The target was a thiamine phosphate synthase/TenI domain-containing protein from an Alphaproteobacteria bacterium.

Target sequence: MKQGLYLICGAETPDPITSFAKEKAGRPDALLCDPAGMTDAELRKFAAAVQAENVAFIVKNDVETALRIGADGVQIDYRPDIKKIRSKIGDIALGVLCATRDEAMRAGEAGADYIGFDGENAKELTEWWAELFNLPCVDFNPSDSSDSADFRVKPLGG

Starting minibinder sequence: MPSRFLRLLREIYERRREESIAVYYDEEGRIVIVPATPVPPSIFVPSKPLEPGEEPTEEEGREILEKAYGP

All structures and effects described here were computed rather than measured, and real binding may differ.

The first candidate carried A68D in the binder's second helix, where the alanine had only grazed target residues R101, M105, W128, L132 and F133. Computed binding went down. The aspartate found no steady partner, the pose shifted, and binder S20, S47 and K67 lost hydrogen bonds to target N134, L132 and W128, respectively. A charge may have sat poorly beside this largely hydrophobic patch.

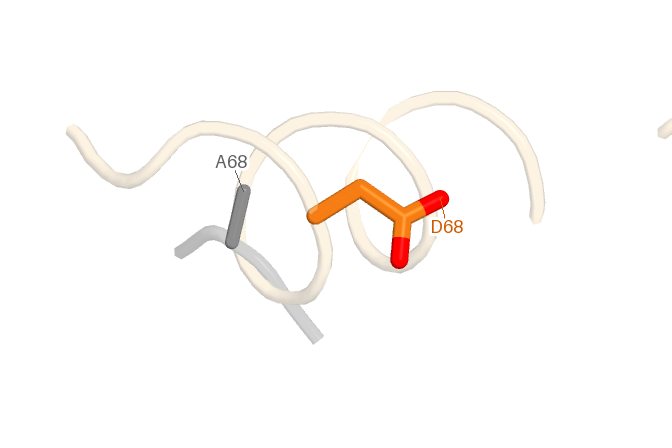
A68D, with the old binder overlaid on the new pose, the old side chain gray and the new one orange; target residues, blue in close-ups, are too distant to appear. Throughout, dashed lines are the polar contacts of just the one model drawn; the text follows the consensus of the predictions, so the two can differ.

The next candidate combined F5M, L6R and S47K. In the binder's first helix, F5 had nestled among target Y6, D29, A30, A56, I58, A93, Y114 and F151, and L6 against target D91, I92, A93 and D113. On a binder strand, S47 had hydrogen-bonded to target N134 and the L132 backbone. Together the substitutions lowered computed binding. M5 no longer reached target D29 or F151, and K47 touched only target E131. R6 formed a salt bridge with target D113 but lay near the like-charged target R86, while binder R10 lost its bridge to target D91. Any of these losses could have contributed.

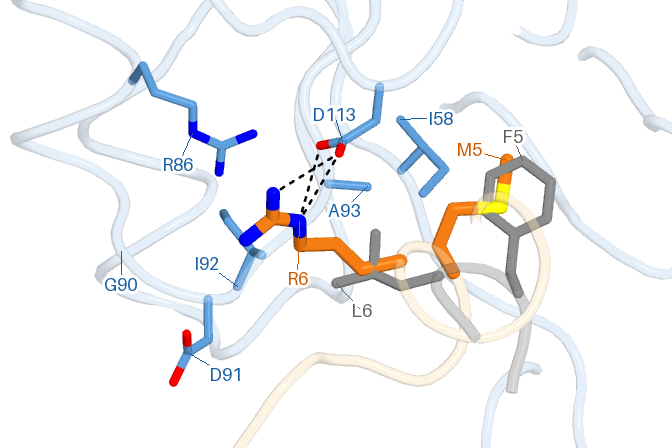
F5M and L6R, with target I58, R86, D91, I92, A93 and D113.

P2L, V45F and A68K were tried together. All three original residues had made only glancing contact: P2 with target D91, V45 with target L132, F133 and N134, and A68 with the patch around target W128. Computed binding fell sharply, and the binder could not be placed with confidence. The larger side chains may have crowded the interface, but none was tested alone.

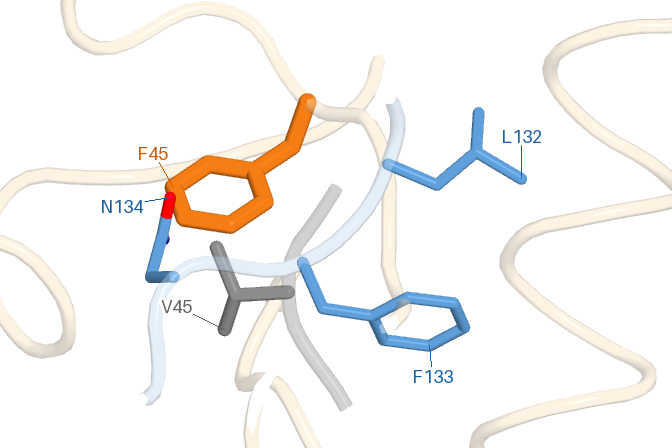
V45F, overlaid on the earlier pose, with target L132, F133 and N134.

Another candidate made the substitutions R4G, R16E and K67R. Binder R4 had brushed target N54, while R16 had hydrogen-bonded to the target's N134 backbone and paired with its D150. Binder K67 had made a backbone hydrogen bond to target W128, a salt bridge with E131 and contact with L132. Computed binding went far down, leaving no reliable pose. Repulsion between the new glutamate and target D150 was one plausible cause.

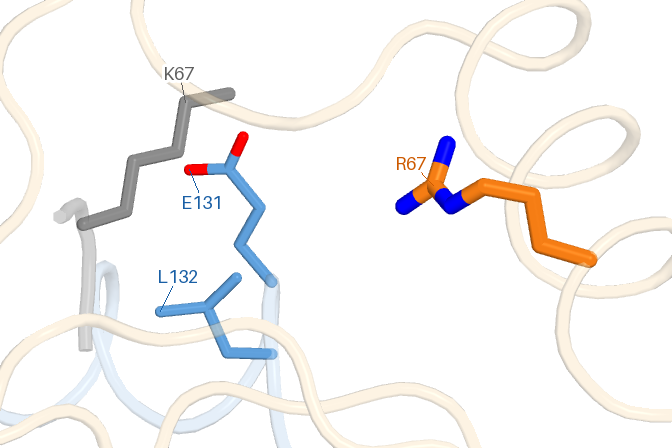
K67R, overlaid on the earlier pose, with target E131 and L132.

R10L and A68T replaced the arginine that had paired with target D91 and the alanine lying lightly against target W128 and its neighbours. The result was a large drop in computed binding, with no trustworthy placement of the binder. Leucine could not have kept the salt bridge, and threonine suits helices less well than alanine, so either substitution may have mattered.

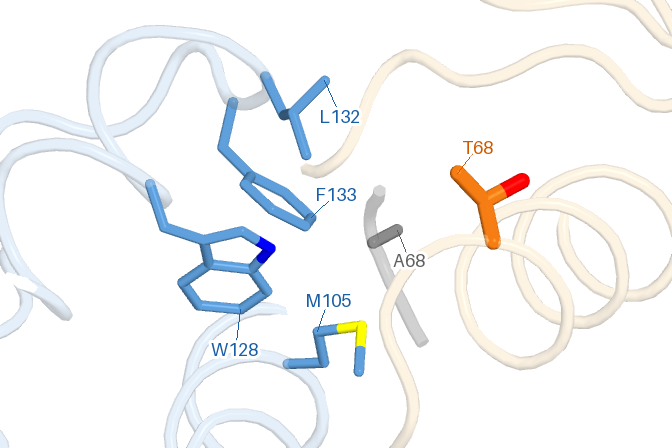
A68T, overlaid on the earlier pose, with target M105, W128, L132 and F133.

L9K, R10I and Y13H all lay in the binder's first helix. L9 had rested on target Y114, P136 and F151, R10 had bridged to target D91, and Y13 had leaned on target N134 and L135. Computed binding dropped steeply, and the pose became uncertain. Putting a lysine into a hydrophobic contact was a likely cost, though it could not be separated from the other two.

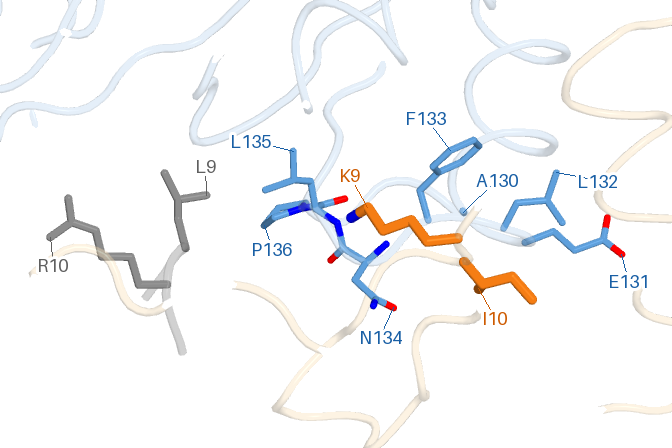
L9K and R10I, overlaid on the earlier pose, with target A130 through P136.

A68G removed the methyl group that had grazed the target around M105, W128 and F133. Computed binding declined. Glycine stayed faintly in touch with target R101, M105 and W128, but binder S47 lost its backbone bond to target L132, and binder K67 lost its links to target W128 and E131. Aspartate had cost the same two backbone bonds, suggesting that alanine, a better helix former than either, helped hold this region in position.

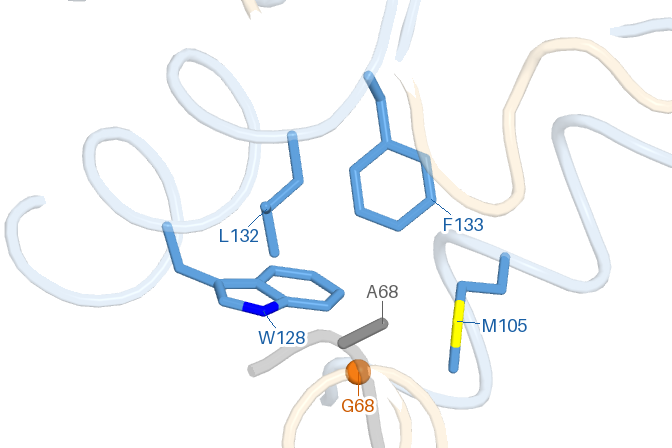
A68G, with target M105, W128, L132 and F133.

F5Q altered only the phenylalanine seated among target Y6, A56, I58, Y114, F151 and their neighbours. This sent computed binding far down, and no dependable pose emerged. A polar amide was probably a poor replacement for an aromatic ring in that mostly hydrophobic pocket. The starting design was still the running best.

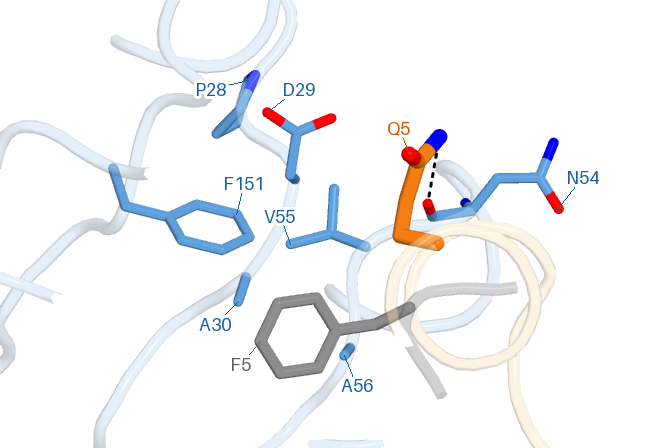
F5Q, with target D29, A30, N54, A56 and F151.

E14D shortened an acidic side chain in the binder's first helix that had made no steady contact with the target. Computed binding went up, and the candidate became the running best. The aspartate made no steady contact either, so the contacts did not explain the gain.

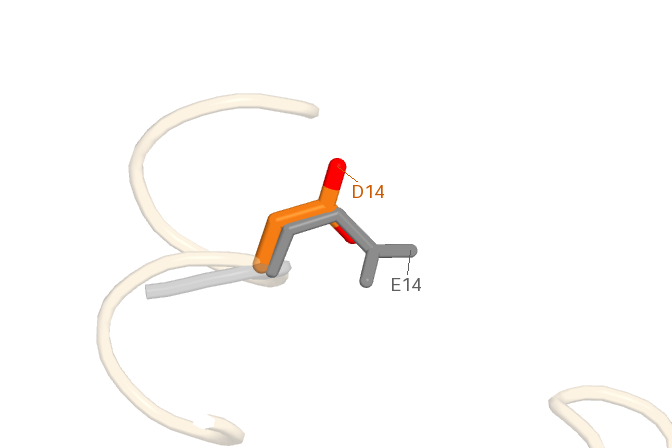
E14D, with no target residue near enough to be drawn.

With E14D carried forward, R17H replaced a first-helix arginine that lay against target N134 in the running best. Computed binding went down by a wide margin. Histidine scarcely reached N134, binder R16 lost its hydrogen bond to that residue's backbone, and binder F44 came away from target G108 and W129, although binder I12 gained contact with target F151. Arginine's length may have helped seat the helix against this target loop.

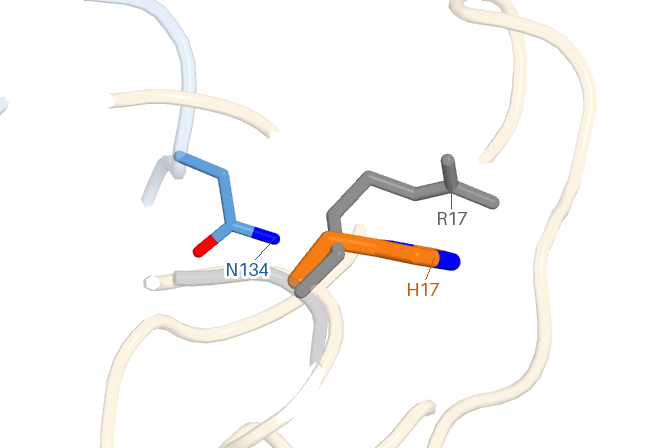
R17H, with target N134.

The following candidate paired E11R in the binder's first helix with P38D in a loop; neither original residue had touched the target consistently. Computed binding rose, and both substitutions joined E14D in the running best. The new residues also lacked steady contacts, and binder R4 lost a salt bridge with target D29. Nothing in the contacts accounted for the rise or showed which substitution caused it.

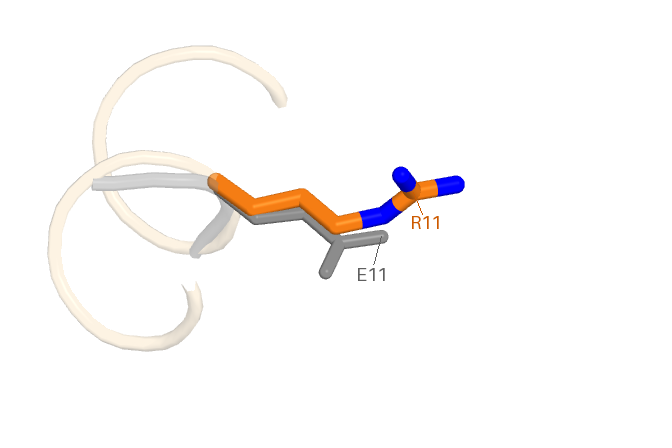
E11R, with no target residue near enough to be drawn.

E19S and I43L, in binder loops, came with K48R on a strand. None of the three positions had held a steady target contact. Computed binding went up, so all three were kept in the running best. R48 now grazed target E131, while S19 and L43 had no lasting partners. A weak attraction between arginine and glutamate was possible, but the gain could not be assigned to one substitution.

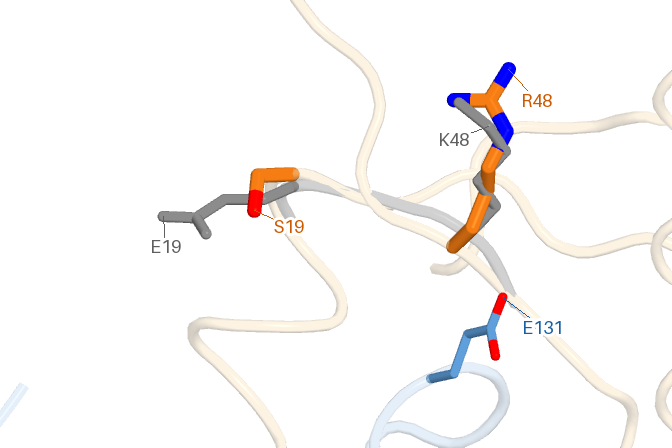
K48R and E19S, with target E131.

R4D and R16P replaced two arginines of the binder's first helix, one brushing target N54 and the other engaging target N134 and D150. A steep fall in computed binding followed. D4 still brushed N54, but P16 had no steady contact and the pose shifted. Binder F5, L8 and I12 picked up target A93, D29 and M1, respectively, while binder L6 left target I92, F44 left target W129, and S47 lost its backbone bond to target L132. Proline was the likelier cause, since it removed the arginine's polar links and tends to disrupt helices, though it was not tested alone.

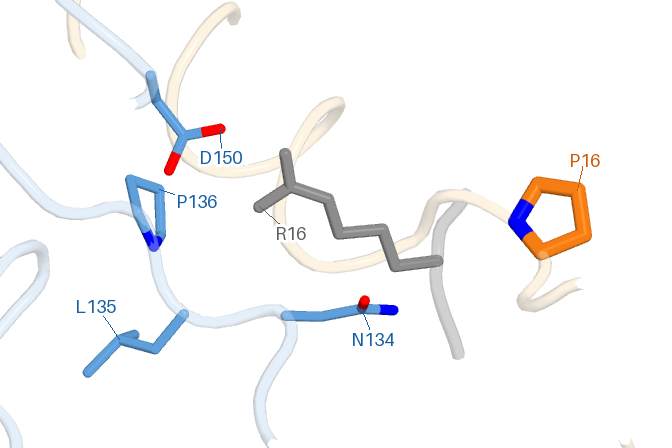
R16P, with target N134, L135, P136 and D150.

F44D changed a binder loop residue whose ring had covered target G108, E109, W129 and F133. Computed binding went down sharply. The aspartate still met G108 and E109 but reached neither aromatic residue. Lost ring packing probably explained the drop, perhaps compounded by a negative charge beside target E109.

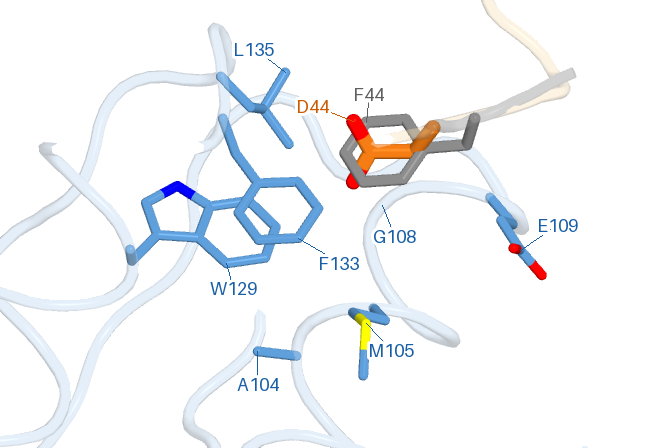
F44D, with target M105, G108, E109, W129 and F133.

F5Y, R10N and R16I were made together. F5 had filled the pocket around target I58 and Y114, R10 had paired with target D91, and R16 had held target N134 and D150. Computed binding sank far below that of the running best, with no credible pose. Burying a hydroxyl may have been costly, as may giving up both salt bridges; their shares were unknown.

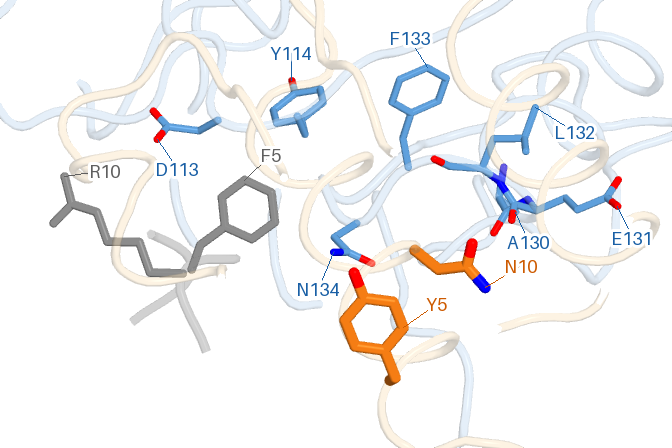
F5Y and R10N, overlaid on the earlier pose, with target D113, Y114 and A130 through N134.

L9K and R16Y replaced the leucine lying on target D113, Y114, P136 and F151 and the arginine linked to target N134 and D150. Computed binding went down heavily, and the binder's position was again unresolved. Both candidates containing L9K fared this way, consistent with a need for a hydrophobic residue there, but this one also removed the charge that had paired with target D150.

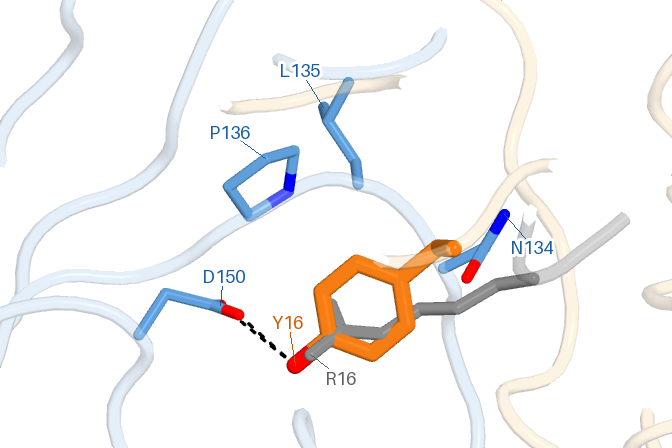
R16Y, with target N134, L135, P136 and D150.

The best design overall carried E11R, E14D, E19S, P38D, I43L and K48R. Its computed binding was far above that of the start, and its interface was predicted with confidence.

Final sequence: MPSRFLRLLRRIYDRRRESSIAVYYDEEGRIVIVPATDVPPSLFVPSRPLEPGEEPTEEEGREILEKAYGP

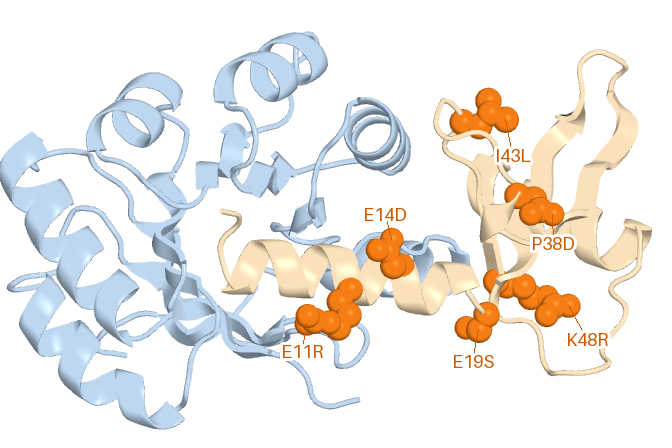
The final complex, with the target pale blue, the binder pale orange and the side chains that differ from the start as orange spheres.

The predictions favored a hydrophobic face on the binder's first helix: phenylalanine at position 5 in the pocket lined by target Y6, I58, Y114 and F151, with leucines at 6 and 9 beside it. They also favored arginines at binder positions 10, 16 and 17, facing target D91, D150 and N134, respectively. Beyond that helix, the preferred design kept binder F44 against target W129 and F133, binder S47 and K67 hydrogen-bonded along the target stretch from W128 to N134, and alanine at binder position 68. Single substitutions supported the preferences for binder F5, R17, F44 and A68; the others rested on contacts and combined substitutions.

All gains in computed binding came from positions with little or no target contact, for reasons that remained unclear. The predictions therefore favored varying such positions, while avoiding polar or charged replacements for the hydrophobic anchors, loss of the arginines at 10, 16 and 17, and poor helix formers where the helices met the target.